The surface that this binder covers is a patch of β-strands and adjoining loops on a DUF306 domain-containing protein from Robiginitalea. The strands offer hydrophobic side chains alongside charged ones, and one loop presents an arginine among several small residues.

The target sequence, which may be one domain of the protein, is: MKYNYCLSIILCLAAFGSCGTPKATGGSGFPYATTWELDFISGTRIAFEGLFPDRKPVLTFNAGEGTASGNSGCNGYTAPVEISGNRIEFGQPGPSTMMYCGPGENQFREMLQKVNRWEVNSNGKLTLLLGDIPMLRFKKASP

The starting design, a minibinder of 63 residues, is: DLEEEIYDKAEKIAEEYAKEKGIKYEDFVYMDDDDGTYTIFLNVPGKKVIKLKGRKDKKEVLQ

Predicted structure:
Amino acid sequence: MKYNYCLSIILCLAAFGSCGTPKATGGSGFPYATTWELDFISGTRIAFEGLFPDRKPVLTFNAGEGTASGNSGCNGYTAPVEISGNRIEFGQPGPSTMMYCGPGENQFREMLQKVNRWEVNSNGKLTLLLGDIPMLRFKKASP
Amino acid sequence: DLEEEIYDKAEKIAEEYAKEKGIKYEDFVYMDDDDGTYTIFLNVPGKKVIKLKGRKDKKEVLQ
């Protein structure tokens, strides 16, 4: 076997200029490492416990996948989510079961489609807003 | 129940504030801040959201 086929390898030495550039990624500060349990939803006079008599909605945000997943009550929930700076946008949710478990689940899913901002307050709670109006707030889920 | 009573009280506060200031709001949001206080958000068309903070055991607004 002759080494004349190694001519193509010489070009590899000239091509290493692009691999060392770090991405200038501004960290969003978004709390990806936490499971979030809903403790507030706007737009109703019904007490929170009446909206979610069985399970409270829970979400985890997956940075690598760009998704939010958990439950919207008694049904599973997953959706694409884009987070940039103080903004957040939920895409269309994936397939789920359709069990009825109280009036809050549809309202939760609807509010997720409306929100466009996020904040974390001094108490460590995640609030999702439409403009300056809080629509949903989450506390850190207990271990 | 207690949550409905607090919500009705907050709504009355919002209406009294709007009447006193001569403003009209489209909607309001009541949020329990979980520290014995609450915040009322008034959505006023074309203007910045108005925030009224109060104590759950009092009628007084802490602006």
């Amino acid at each position: 076997m002759k080494y004349n086929y190694c001519l193509s390898i010489i070009l590899c030495l000239a091509a290493f200029g692009s691999c060392g550039t770090p991405k200038a990624t501004g960290g969003s500060g978004f709390p990806y490492a936490t499971t979030w349990e809903l403790d507030f939803i706007s737009g109703t006079r019904i007490a929170f416990e009446g909206l979610f008599p069985d399970r409270k909605p829970v979400l985890t945000f997956n940075a690598g996948e760009g998704t939010a997943s958990g439950n919207s009550g008694c049904n599973g929930y997953t959706a694409p989510v884009e987070i940039s700076g103080n903004r957040i946008e939920f895409g269309q949710p994936g397939p789920s079961t359709m069990m009825y478990c109280g009036p809050g689940e549809n309202q939760f899913r609807e509010m997720l489609q409306k929100v466009n901002r996020w904040e974390v307050n001094s108490n460590g709670k995640l609030t999702l807003l439409l403009g300056d109006i809080p629509m949903l707030r989450f506390k850190k889920a207990s271990p | 129940d207690l949550e409905e009573e607090i919500y009705d009280k907050a709504e009355k506060i919002a209406e009294e504030y709007a009447k006193e200031k001569g403003i009209k709001y489209e909607d309001f949001v009541y949020m329990d801040d979980d520290d014995g206080t609450y915040t009322i958000f008034l959505n006023v068309p074309g203007k910045k959201v108005i925030k009224l903070k109060g104590r759950k055991d009092k009628k007084e607004v802490l602006q």

None of these binders has been made or tested; all structures and binding effects are computed.

At the start, the binder's first helix lies against the target loop bearing Arg45 and Ala47. Its first two strands meet target Phe40, Ile133 and Pro134, and binder Asp34 forms salt bridges with target Lys125 and Arg137. Each trial makes substitutions in the template, the best binder so far, and only an improved variant replaces it.

Trial 1 is D8E. According to the prediction, this variant binds the target worse than the template. Asp8, in the binder's first helix, forms a salt bridge with target Arg45, whereas the Glu8 variant cannot be placed reliably on the target. Glutamate keeps the charge but adds a methylene group, so the length of the acid may matter here.

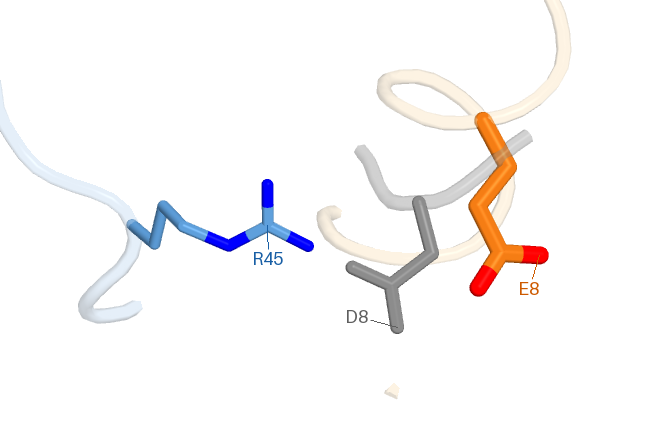
D8E is shown beside target Arg45, with the old side chain in gray, the new one in orange and the target in blue. Each close-up shows one of several predicted models, with close polar atoms joined by dashes; the text goes by what most predictions agree on, which may be fewer bonds.

In trial 2, E3K leaves the binder's predicted hold on the target about as it was. Glu3, early in the first helix, rests against target Ala47, and Lys3 does the same. A methyl group has no preference for either charge, which may explain why the reversal is tolerated.

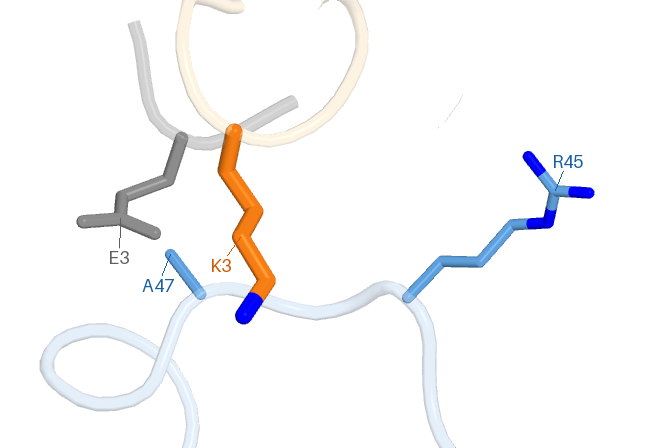
E3K is shown with target Arg45 and Ala47.

Trial 3 is D1L, and its computed effect is, in a word, neutral. The binder's first residue only grazes target Ala47, whether it is aspartate or leucine. A hydrophobic side chain presumably gains little where so little of it is buried.

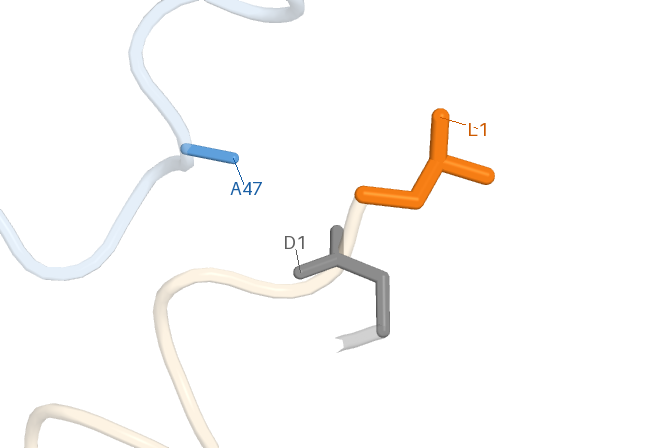
D1L is shown near target Ala47, with the old binder laid onto the new pose.

Trial 4 makes E3A, and predicted binding moves neither up nor down to any real extent. Ala3 keeps the contact that Glu3 makes with target Ala47, suggesting that this contact needs neither a charge nor a long side chain. The starting design remains the template.

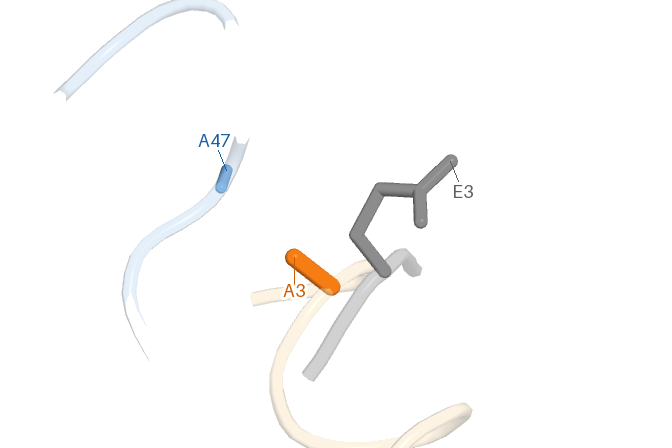
E3A is shown beside target Ala47.

Trial 5 combines D8E/V49N. Put simply, the pair is expected to make the binder stick less tightly. In the template, Asp8 pairs with target Arg45, and Val49, in a binder loop, lies against target Asp132 and Ile133. The variant has no dependable modelled position. Since D8E is unfavorable by itself, the effect of the polar Asn49 remains unknown.

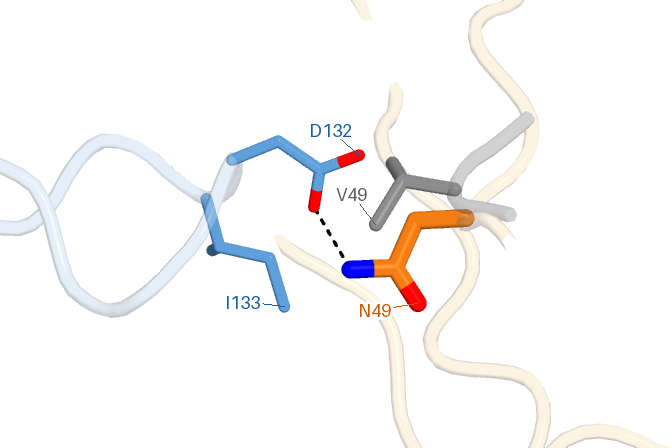
V49N is shown with target Asp132 and Ile133.

Trial 6 is M31D, a variant predicted to bind far worse than the template. Met31, in the binder's first strand, nestles against target Phe40 and Pro134; with Asp31, no convincing complex emerges. The likely reason is that a carboxylate must shed water to approach these nonpolar rings and receives little in return.

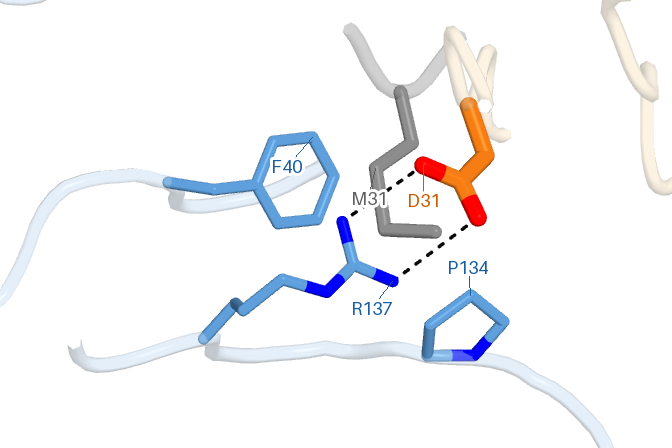
M31D is shown with target Phe40, Pro134 and Arg137.

In trial 7, M31Y leaves the modelled hold on the target tighter. Tyr31 meets the same target residues as methionine, Phe40 and Pro134, but a flat aromatic ring probably fits their rings better. Contacts also shift elsewhere. Binder Glu4 gains packing and a salt bridge with target Arg45 while binder Glu11 loses its bridge, and binder Tyr7 reaches target Thr44. Binder Val29 and Val49 lose touch with target Ser42 and Asp132, respectively. The M31Y variant becomes the template.

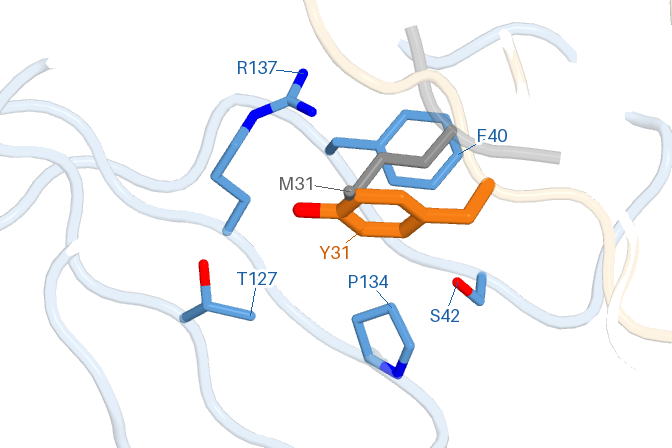
M31Y is shown with target Phe40, Ser42, Thr127, Pro134 and Arg137.

Trial 8 is F41I, and the prediction can be summed up as far worse. Phe41, in the binder's second strand, lies on target Ile133 and Pro134, and Ile41 keeps both partners. The contacts alone therefore do not explain the loss, although a smaller, β-branched side chain may cover this surface less well than a ring.

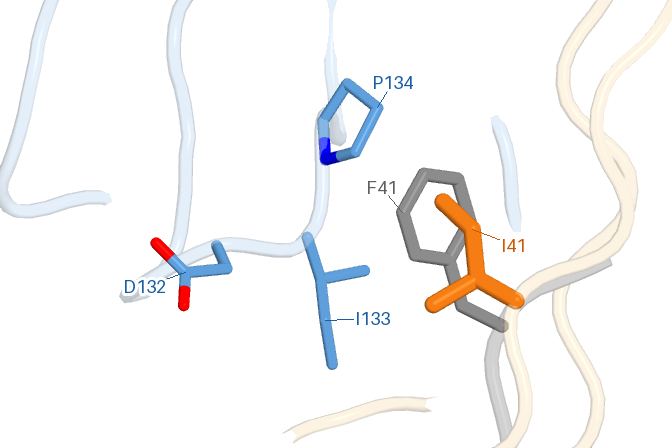
F41I is shown with target Asp132, Ile133 and Pro134.

Trial 9 makes Y7I/T37K, and the direction of predicted binding is steeply downward. Tyr7, in the first helix, presses against target Thr44 and Arg45, which Ile7 scarcely reaches. Binder Glu11 replaces Glu4 as a partner of target Arg45, and binder Asp34 loses its salt bridge to target Arg137. Binder position 37, in the second strand, has no lasting target contact before or after. Suspicion thus falls on Y7I, although the trial does not separate the substitutions.

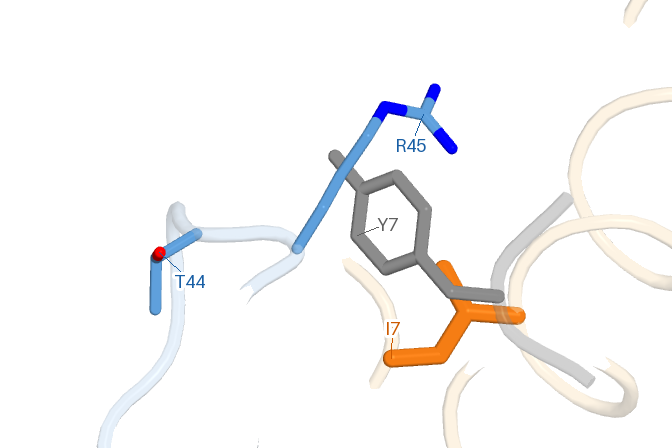
Y7I is shown with target Thr44 and Arg45.

Trial 10 is Y7L alone. In plain terms, the binder is predicted to stick much less tightly. Leu7 still meets target Arg45 but gives up target Thr44. The salt bridges from binder Glu4 to target Arg45 and from binder Asp34 to target Arg137 again disappear, while binder Glu11 pairs with Arg45 and Asp34 settles against target Lys125. Hydrophobicity alone seems a poor replacement for the reach of tyrosine.

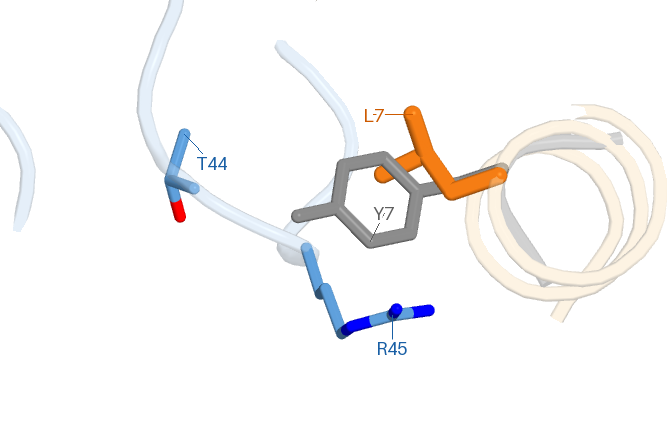
Y7L is shown with target Thr44 and Arg45.

Trial 11 is F41K. By the prediction, this variant binds far worse than the template. Binder Phe41 covers target Ile133 and Pro134, but with lysine the arrangement of the complex becomes uncertain. Losing the ring and bringing a charge to a nonpolar patch are both plausible costs.

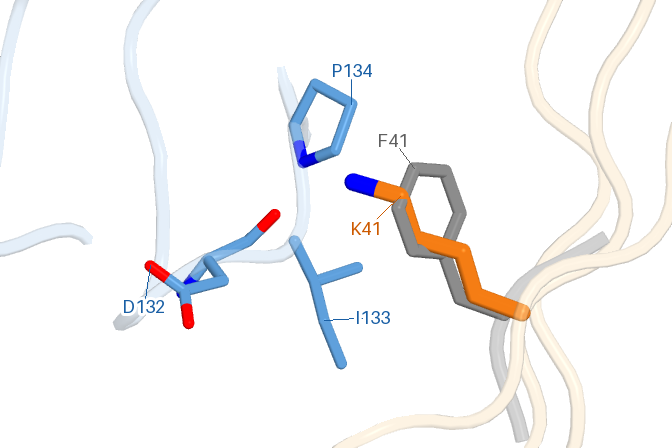
F41K is shown with target Asp132, Ile133 and Pro134, the variant being laid onto the earlier design's pose.

In trial 12, Y30V leaves the computed hold on the target much looser. Tyr30, in the first strand, leans on target Phe40, whereas Val30 only brushes target Phe40 and Ser42. Valine appears too short to replace this aromatic contact. Once more, binder Glu11 takes the place of Glu4 at target Arg45, and binder Asp34 loses its bridge to target Arg137.

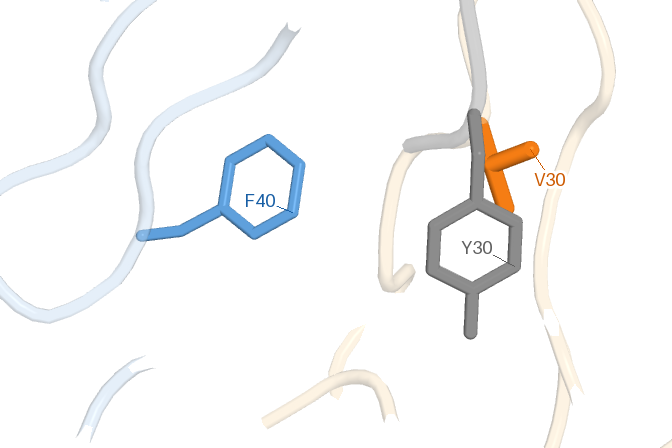
Y30V is shown beside target Phe40.

Trial 13 combines Y7L/F41Y, and the predicted result is, in a word, worse. Leu7 again lacks the contact with target Thr44, and target Arg45 trades binder Glu4 for Glu11. Tyr41 sits on target Ile133 and Pro134 as phenylalanine does. The decline is smaller than with Y7L alone, and the bridge from binder Asp34 to target Arg137 survives, suggesting that Tyr41 offsets part of the cost.

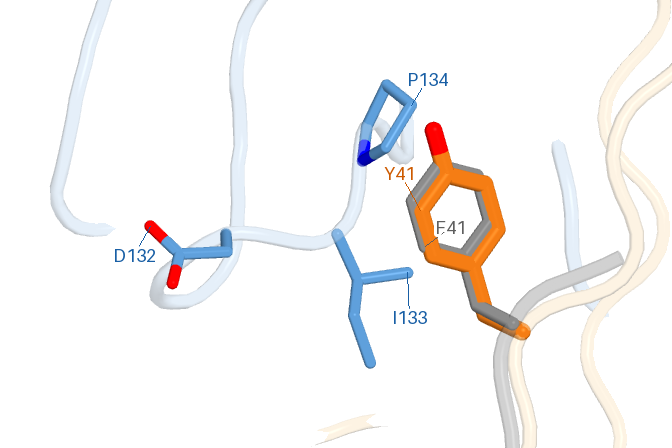
F41Y is shown with target Asp132, Ile133 and Pro134.

Trial 14 makes V29W/F41Y, and predicted binding moves upward. Val29, in the first strand, touches only target Ile133. The much larger Trp29 keeps that partner and extends to target Ser42, Gly43, Met111 and Met135. Binder Tyr41 stays on target Ile133 and Pro134, and binder Tyr30 gains a backbone hydrogen bond to target Ser42. Flexible methionines can mold around an indole ring, which offers a plausible explanation, but neither substitution is tested alone. Both enter the template.

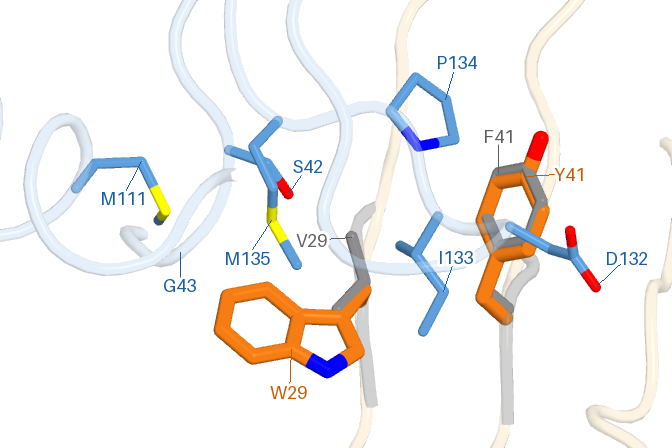
V29W/F41Y is shown with target Ser42, Gly43, Met111 and Asp132 through Met135.

Trial 15 is W29D. Put simply, it is expected to make the binder stick far less tightly. Asp29 retains target Ile133 but loses the contacts of tryptophan with target Ser42, Gly43, Met111 and Met135. This supports the value of broad nonpolar coverage, although the new charge may carry its own penalty.

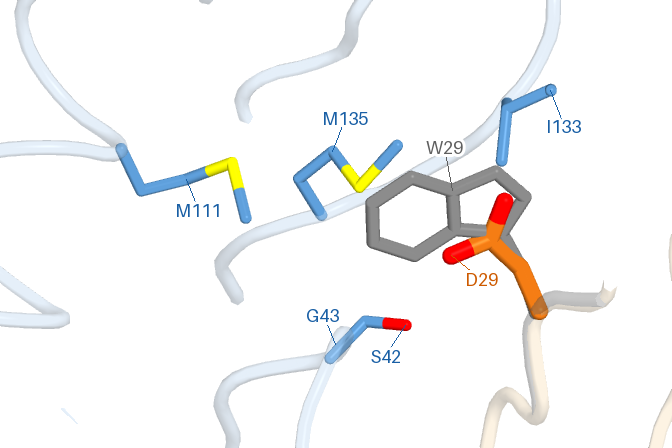
W29D is shown with target Ser42, Gly43, Met111, Ile133 and Met135.

Trial 16 combines W29N/D33Y, and the variant is predicted to bind far worse than the template. Asn29 touches target Ile133 and forms a hydrogen bond with target Ser42, but no longer reaches Gly43 or the methionines. In a binder loop, Asp33 only skims target Arg137, and Tyr33 only skims target Pro134 and Arg137. Target Arg45 also loses its salt bridge with binder Glu4 and its packing with binder Asp8. A hydrogen bond probably cannot repay the loss of the indole, though D33Y may contribute.

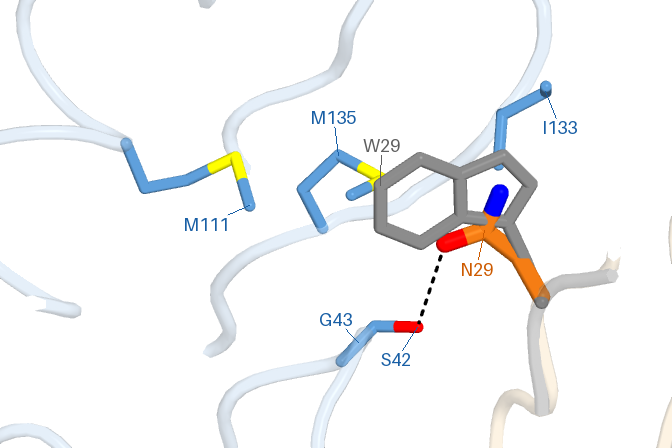
W29N is shown with target Ser42, Gly43, Met111, Ile133 and Met135.

In trial 17, Y30F/D32Y leaves the predicted hold much looser. Both positions lie in the first strand and keep their backbone hydrogen bonds, Phe30 to target Ser42 and Tyr32 to target Arg137. Tyr32 rests on target Phe40 as Asp32 does, but Phe30 loses the contact that Tyr30 makes there. Binder Asp34 no longer packs against target Arg137, while binder Glu3 gains a hydrogen bond to the backbone of target Phe48. Either the missing hydroxyl or the removal of an acid near Arg137 could be responsible.

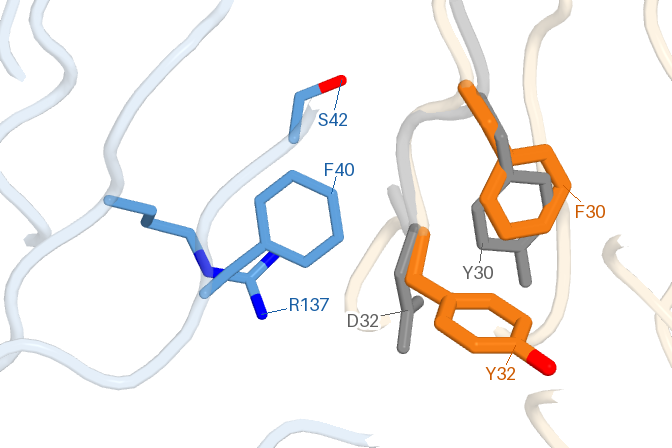
Y30F/D32Y is shown with target Phe40, Ser42 and Arg137.

The best design overall is that of trial 14, which carries V29W/M31Y/F41Y. It is predicted to bind far better than the starting design, and its interface is modelled with confidence.

Its sequence is: DLEEEIYDKAEKIAEEYAKEKGIKYEDFWYYDDDDGTYTIYLNVPGKKVIKLKGRKDKKEVLQ

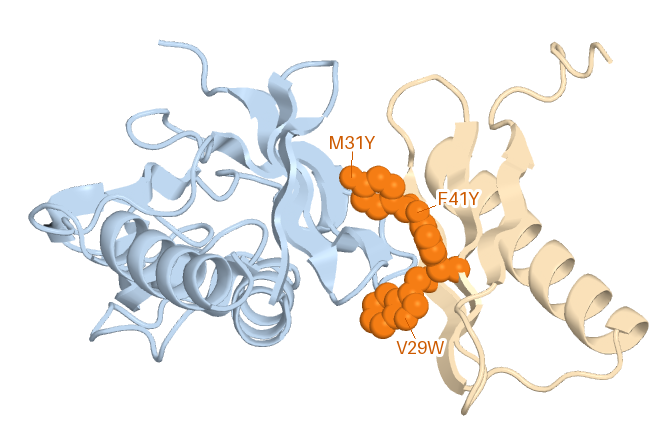
The whole final complex is shown with the target in pale blue, the binder in pale orange and the side chains changed by V29W/M31Y/F41Y as orange spheres.

For this target, the predictions favor aromatic side chains on the binder's strands. Trp29 spans the surface from target Ser42 and Gly43 to Met111, Ile133 and Met135. Binder Tyr30 and Tyr31 lie on target Phe40, with Tyr31 also reaching Pro134, and a tyrosine or phenylalanine at binder position 41 covers target Ile133 and Pro134. On the helix, Tyr7 is preferred against target Thr44 and Arg45.

Acidic residues complete the favored interface: binder Glu4 and the short Asp8 pair with target Arg45, and binder Asp34 pairs with target Lys125 and Arg137. Binder positions 1 and 3 tolerate the substitutions tried. The predictions argue against lengthening Asp8, exchanging the rings at positions 7, 30 and 41 for smaller aliphatic groups, or placing a charge at position 29, 31 or 41, where the binder meets the target's hydrophobic surface.